A binding site that mixes greasy and charged side chains poses a double problem: a binder has to cover the hydrocarbon without burying polar groups that are left with no partner. The target here, a DUF86 domain-containing protein, offered such a site, largely helical, with isoleucines lying among acidic and basic residues. The binder was a nanobody. Every structure and outcome described here was computed, and no affinity was measured.

Target sequence: MKKDDTVYLRHILDAIAQIELYLQGVSREHFLRTKLLQDGVVRQLEIIGEASRNLSDELRQRHPEVPWSQIISLRNRVIHAYFNVSVEIVWEIAQNDLPVLRSQIKSILTELAGS

Starting nanobody: QVQLQESGGGLVQAGGSLRLSCAKSGRTVTLRVMGWFRQAPGKEREFVAAIYGNYGITNYADSVKGRFTILRDKGMNTAYLQMNSLEPEDTAVYYCAANLFILGGLDEPDFWGQGTQVTVSS

Here is the predicted structure of the unmutated complex.
């Protein structure tokens, strides 16, 4: 384990928390019509991807339950397909994927703290 | 273990219809993306259709738009591909694919089915 892995894991959690704050009390319809919220969430997803890319190979290999390559690739897809990024899919990621990812990252941090 | 099992393939005349099913079995997990690929003899496997998330956002290959419809049950355990106005060029092995996470789409499917043959005669 690289010493820096805990820093990047915390960056992932912070970005997820920021998305949760942006969307607190926000309906799906409100999100779909509000460019500022869409851009804010997309920016945080990019941060999650960057932090995931900076994690050590060893940590990613130890935790295959996390879809690391899919998370990292999402950053590239958002950049390359900017015109065609479906905000509907971004909403679904925020509502359904991110709570699972948050739990996984917290579990990894707990494991590292106990070692 | 998660397993995907396709069914509903067969022989049909051009202009006809078939409905494919893909059933998940094994572990109790939610497949948030399900979809279909196909591979004709001597050709590379190609994307056909996908359905994403709780709202069921769909995406189709251009070659099947307006003819094929992807559907999914409320429990996200079974996906369907309704294939109408079939053409001989639709002849292929159809594979079900799925992911646990929406963010991956079907670029890197977590699970694949074994495939079911669809043959469209002229």
């Amino acid at each position: 384990m690289k010493k820096d892995d805990t820093v990047y894991l915390r960056h992932i959690l912070d970005a997820i928390a920021q998305i949760e704050l942006y969307l607190q009390g926000v309906s799906r319809e409100h999100f779909l019509r509000t460019k500022l919220l869409q851009d804010g969430v997309v920016r945080q997803l990019e941060i999650i991807g960057e932090a995931s890319r900076n994690l050590s190979d060893e940590l990613r290999q130890r935790h295959p339950e996390v879809p690391w390559s899919q998370i990292i690739s999402l950053r590239n897809r958002v950049i390359h397909a900017y015109f065609n990024v479906s905000v509907e899919i971004v909403w679904e990621i925020a509502q359904n994927d991110l709570p699972v990812l948050r739990s996984q990252i917290k579990s990894i941090l707990t494991e590292l703290a106990g070692s | 273990q998660v397993q995907l099992q396709e069914s509903g393939g067969g022989l049909v005349q051009a202009g006809g219809s078939l409905r494919l099913s893909c059933a998940k079995s094994g572990r109790t997990v939610t497949l948030r993306v399900m979809g279909w690929f196909r591979q004709a003899p001597g050709k590379e496997r190609e994307f056909v259709a996908a359905i994403y998330g709780n709202y069921g956002i769909t995406n189709y290959a251009d070659s099947v738009k307006g003819r094929f419809t992807i559907l999914r049950d409320k429990g996200m355990n079974t996906a369907y591909l309704q294939m109408n106005s079939l053409e001989p060029e639709d002849t292929a092995v159809y594979y079900c694919a799925a992911n646990l996470f929406i963010l991956g789409g079907l670029d890197e499917p977590d699970f694949w089915g074994q495939g079911t043959q669809v043959t469209v005669s002229s």

Residues are numbered sequentially along each chain, without an antibody numbering scheme. In the starting model, the binder's CDR1 touched target Asn96, and its CDR2 lay against target Arg28, Glu88, Ile89 and Glu92. CDR3 covered target Pro67, Ile71, Ile93 and Val100, with backbone hydrogen bonds to Gln70, Arg77 and Asp97. Mutations were always made in the binder, and each candidate was compared with the baseline, the best design up to that point.

Relative to the baseline, Leu103Met made the predicted interaction neither stronger nor weaker. Like leucine, methionine at this CDR3 position packed against target Gln70, Ile71, Ile93 and Asp97 and kept the backbone hydrogen bonds to Arg77 and Asp97. A flexible hydrophobic chain of similar volume could apparently do the same job. The baseline kept leucine.

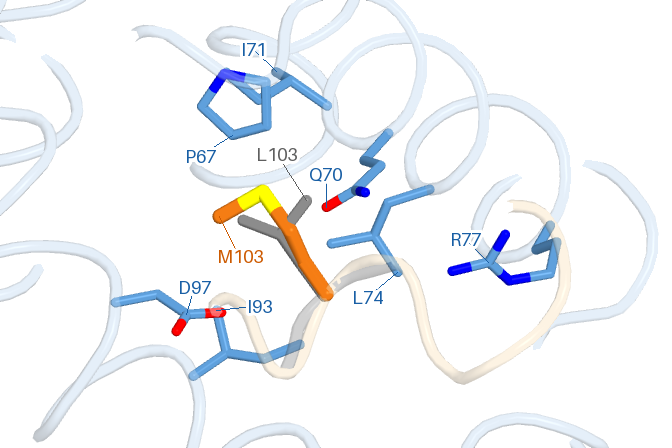
Leu103Met near target Ile71, Ile93 and Asp97, with the old side chain gray, the new one orange and target residues blue. Here and below, any dashes link polar atoms that lie close in one sampled model; only those that persist from model to model count as bonds in the text.

Given Leu100Asn, Phe101Asn and Ile102His together in CDR3, predicted binding dropped sharply. Position 100 had no steady target contact before or after. Asn101 gave up the phenyl ring's packing on target Pro67, Asp97 and Val100 for a hydrogen bond to Gln70, while His102 kept isoleucine's contacts and added a hydrogen bond to Asp97. Binder Leu103 lost target Ile71, and binder Tyr55 lost its backbone bond to Glu92. The new polar contacts probably could not repay the lost hydrophobic burial, though no single mutation could be blamed.

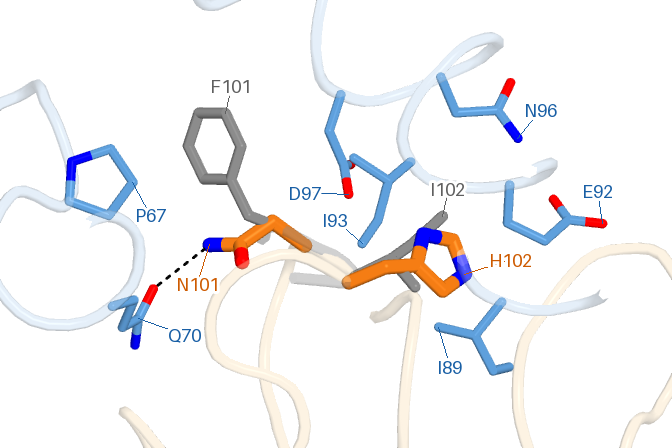
Ile102His and Phe101Asn, with target Pro67, Gln70, Ile93 and Asp97.

Once Arg32Tyr was made in CDR1, the modelled interaction was undermined. Tyrosine packed on target Asn96 as arginine had, and binder Ile102 now reached Asn96 too, so the contacts did not explain the decline. A rigid ring may simply have suited this polar spot less well than a flexible chain.

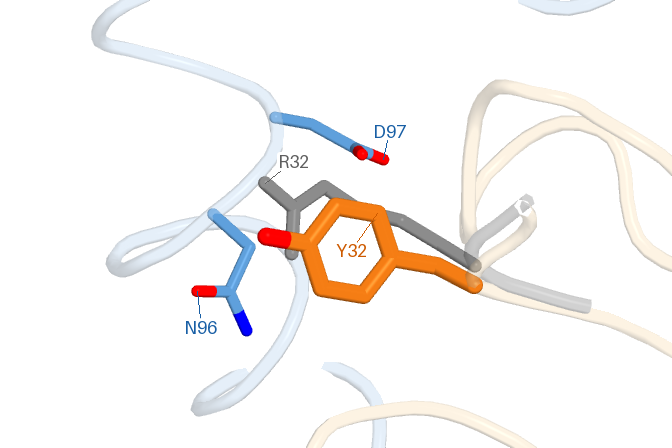
Arg32Tyr beside target Asn96 and Asp97.

Predicted binding by the Ile102Arg variant trailed far behind that of the baseline. Isoleucine had packed on target Glu92, Ile93 and Asp97, with a backbone hydrogen bond to Asp97. With arginine, the nanobody could not be placed reliably on the target. The neighbouring acids might seem to invite a positive charge, but a long, charged chain was presumably hard to accommodate against Ile93.

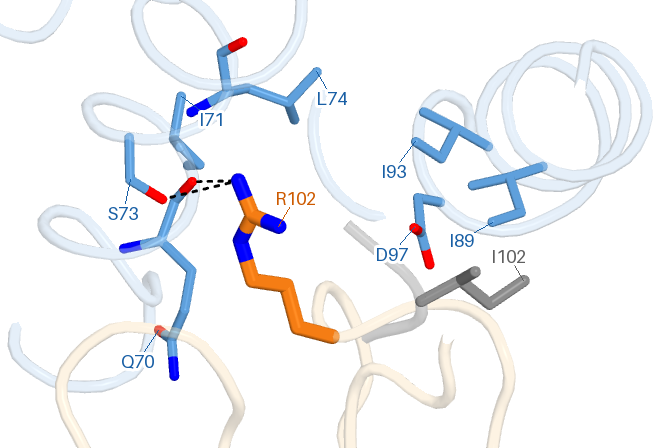
Ile102Arg among target Ile89, Ile93 and Asp97.

If tested, Tyr55Phe would be expected to come out behind the baseline. Both rings packed on target Arg28 and Glu92, and the backbone hydrogen bond from this CDR2 position to Glu92 survived. The contacts therefore gave no clear cause, although the tyrosine hydroxyl plausibly made a better neighbour for these charged side chains than a bare ring edge.

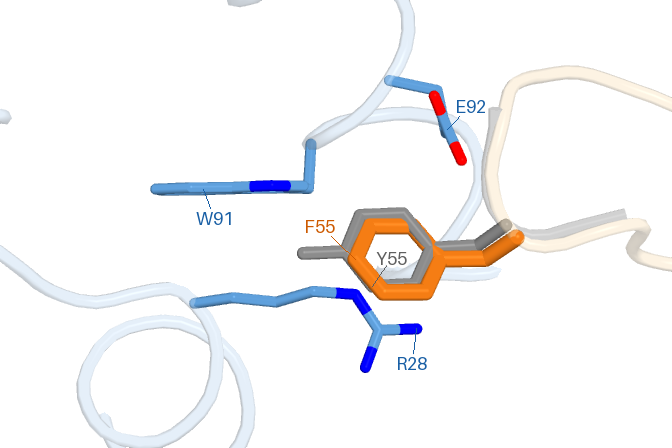
Tyr55Phe with target Arg28, Trp91 and Glu92.

Within CDR3, Gly104Asp greatly decreased the predicted affinity. Glycine had only grazed target Gln70 and Arg77, and the aspartate variant yielded no trustworthy model of the complex. Glycine needs little room and permits backbone angles that other residues resist. Either property could have mattered more than any attraction between aspartate and Arg77.

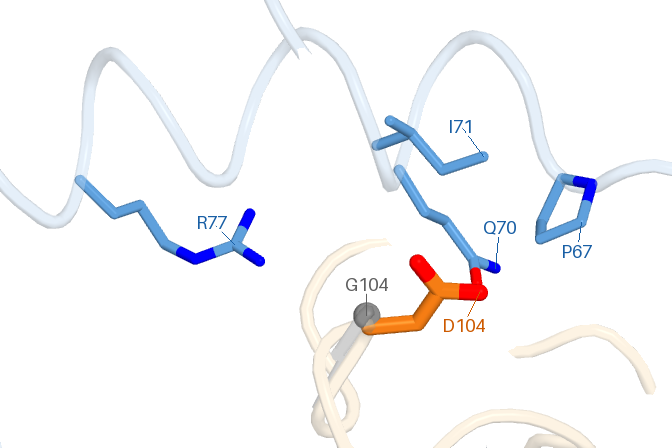
Gly104Asp, laid onto the earlier design's pose, near target Gln70 and Arg77.

Together, Arg32Gln, Ile57Val and Ile102Val made the predicted interaction stronger than the baseline's. Gln32 still packed on target Asn96 and now hydrogen-bonded to it, as one amide readily does to another. Each valine kept the contacts of the isoleucine it replaced: Val57 in CDR2 with target Glu88 and Ile89, and Val102 with Glu92, Ile93 and Asp97. The new bond or a neater fit could have helped, but the effects were not separated. This candidate became the baseline, with all three mutations carried forward.

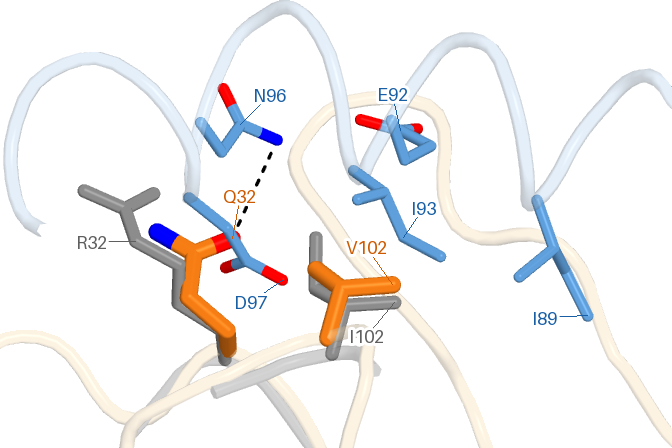
Ile102Val and Arg32Gln, with target Glu92, Ile93, Asn96 and Asp97.

With Gln32Glu, computed binding dropped. Glutamate retained both the packing and the hydrogen bond to target Asn96. Because the two side chains have nearly the same shape, the likely cause was the negative charge, introduced in the neighbourhood of target Asp97.

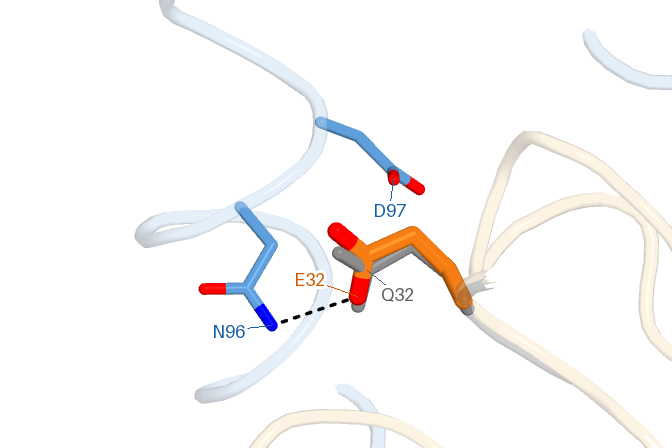
Gln32Glu beside target Asn96 and Asp97.

Once Asn54Glu was made in CDR2, the predicted interaction weakened. In the baseline, Asn54 had a backbone hydrogen bond to target Glu92 and a further hydrogen bond to Asn96. Glutamate kept only the former. Binder Gln32 also lost its bond to Asn96 and binder Glu108 its bond to Ser69, although Tyr55 gained packing on target Trp91. A longer, acidic chain seemed poorly suited to a position so near Glu92.

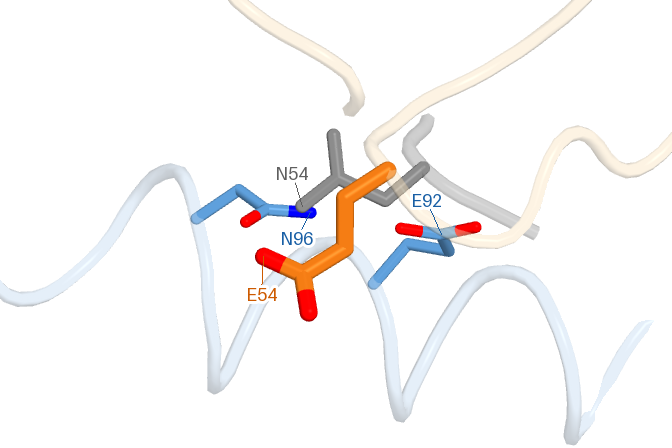
Asn54Glu with target Glu92 and Asn96.

The candidate combining Gly53Arg, Glu108Ser and Asp110Ser trailed the baseline in predicted binding. Binder Gly53 had lightly touched target Glu92 and Asn96, and binder Asp110 had brushed Gln70, but neither replacement held a steady contact. Ser108 kept the backbone bond to Gln70 and lost glutamate's hydrogen bond to Ser69. Binder residues 54 and 55 both lost their backbone bonds to Glu92, and Leu103 slipped off Gln70. Arginine in place of glycine may have distorted CDR2, but the serines could also have contributed.

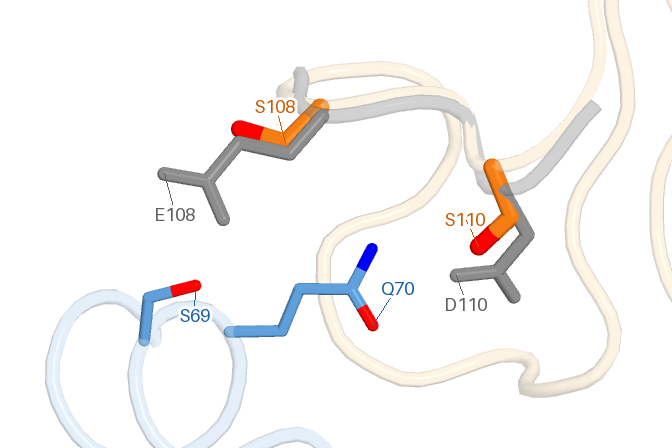
Glu108Ser and Asp110Ser near target Ser69 and Gln70.

A candidate carrying Tyr52Phe, Leu103Ile and Asp107Tyr would be expected to come out level with the baseline. Phe52 packed on target Ile89 as tyrosine had. Ile103 kept its backbone bonds and its packing on Ile71, Leu74 and Ile93, but no longer packed on Gln70 or Asp97. Tyr107 traded aspartate's salt bridge with target Arg77 for packing on Ser69, Gln70, Ser73 and Arg77 and a backbone bond to Gln70. Binder Gly104 gained a backbone bond to Arg77, while Asn54 lost its bond to Asn96. Gains and losses may have cancelled, and the baseline stood.

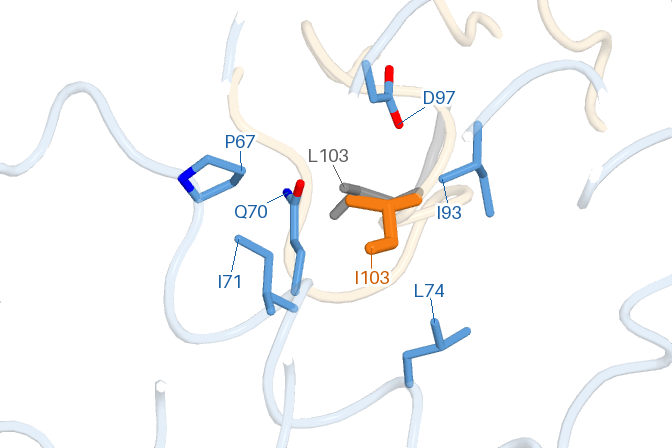
Leu103Ile among target Ile71, Leu74, Ile93 and Asp97.

The Asn54Tyr mutation decreased the binder's predicted affinity. As with glutamate, the backbone bond to target Glu92 remained, the bond to Asn96 disappeared, and binder Tyr55 picked up Trp91. Since tyrosine is neutral, this suggested that size and hydrogen-bond geometry mattered here, beyond any effect of charge.

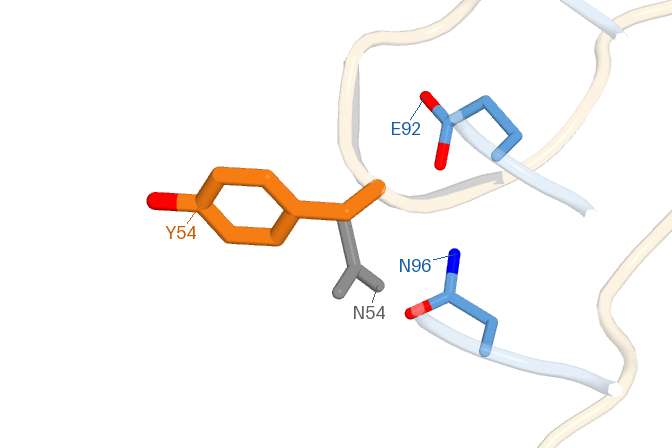
Asn54Tyr with target Glu92 and Asn96.

Relative to the baseline, Leu103Phe made the modelled interaction weaker. The ring kept leucine's packing partners and also reached target Pro67, Leu98 and Leu101, but the backbone hydrogen bond to Arg77 was lost. Methionine and isoleucine had both preserved that bond. The bulkier ring probably shifted the loop, showing how a side chain can touch more of a target and still fit less well.

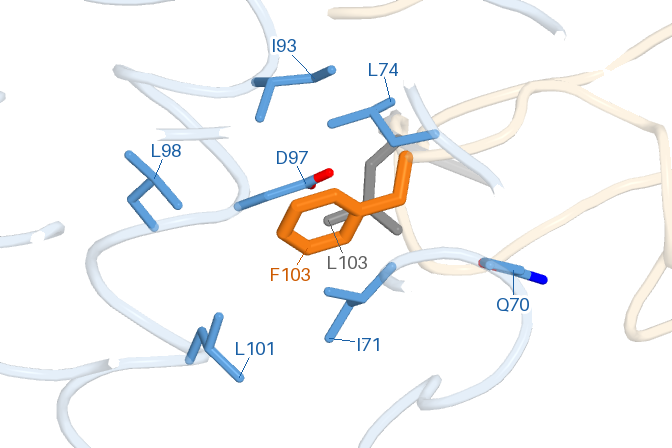
Leu103Phe among target Ile71, Leu74, Ile93, Leu98 and Leu101.

Given Asn54Glu, Tyr55Asp and Val57Ile together, predicted binding fell steeply. Glu54 packed on target Asn96 without hydrogen-bonding to it, and binder Gln32 lost its bond there too. Asp55 formed a salt bridge with target Arg28, but lost the backbone bond to Glu92 and placed its own negative charge close to that residue. Ile57 kept Glu88 and lost Ile89. Asn54Glu had already been unfavourable alone, and further repulsion from Glu92 plausibly deepened the loss.

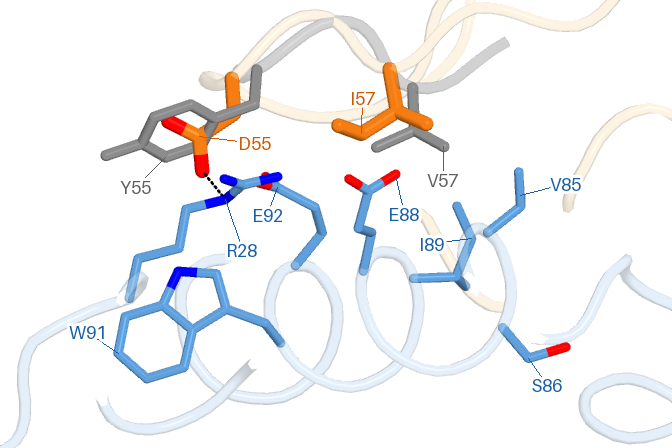
Val57Ile and Tyr55Asp, with target Arg28, Glu88, Ile89 and Glu92.

Once Asn54Arg, Val57Ile and Asp107Glu were made, the computed interaction was severely undermined. Ile57 packed on target Glu88 and Ile89 as valine had, and Glu107 preserved the salt bridge with Arg77. Arg54 kept the backbone bond to Glu92, but formed no salt bridge with it and lost the bond to Asn96. This resembled the other large residues at position 54, although the contacts hardly explained so big a decline and the mutations were not separated.

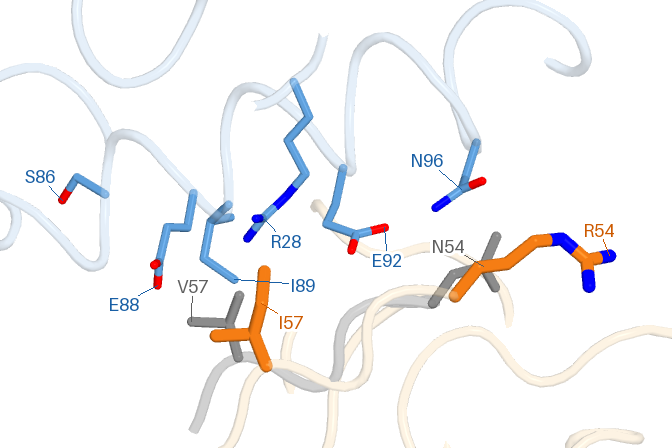
Val57Ile and Asn54Arg, with target Glu88, Ile89, Glu92 and Asn96.

Predicted binding by the Asn54Thr variant surpassed that of the baseline. Threonine kept both the backbone bond to target Glu92 and the hydrogen bond to Asn96. Binder Tyr55 gained a hydrogen bond to Arg28, and Val57 took over its packing on Glu92, while Gln32 and Glu108 lost their bonds to Asn96 and Ser69. A short, branched, polar side chain may have seated CDR2 better while still satisfying Asn96. The mutation was carried forward.

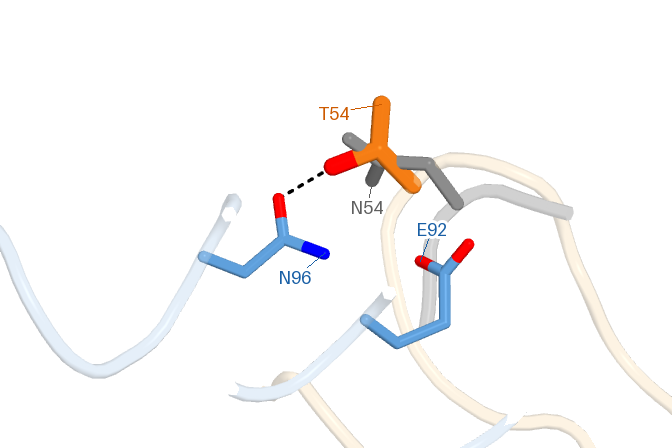
Asn54Thr with target Glu92 and Asn96.

The best design overall thus differed from the start by Arg32Gln, Asn54Thr, Ile57Val and Ile102Val. Its predicted binding was far better than the starting nanobody's, and its interface was modelled with confidence.

Final nanobody: QVQLQESGGGLVQAGGSLRLSCAKSGRTVTLQVMGWFRQAPGKEREFVAAIYGTYGVTNYADSVKGRFTILRDKGMNTAYLQMNSLEPEDTAVYYCAANLFVLGGLDEPDFWGQGTQVTVSS

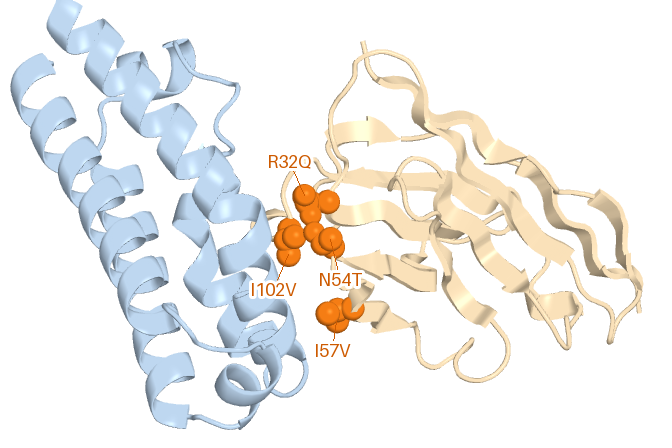
The whole final complex, with the target pale blue, the binder pale orange and side chains that differ from the start as orange spheres.

For this target, the predictions favoured a hydrophobic stretch of CDR3 held by backbone hydrogen bonds to target Arg77 and Asp97. Binder Phe101 covered target Pro67 and Val100, a compact aliphatic residue at 102 met Ile93, and leucine or methionine at 103 met Ile71 and Ile93, with glycine following at 104. In CDR2 they favoured a small, neutral hydrogen-bonding residue at 54, best of all threonine, facing target Glu92 and Asn96. Tyrosine at 55 suited target Arg28, and valine at 57 lay against Glu88 and Ile89. In CDR1, glutamine at 32 was preferred to glutamate beside target Asn96.

The predictions disfavoured rings at binder positions 32 and 103, large side chains at 54, arginine at 102, aspartate at 104, and acidic residues near target Glu92 or Asp97. Throughout, the modelled interface rewarded a close fit that preserved its backbone hydrogen bonds more than it rewarded extra bulk or charge.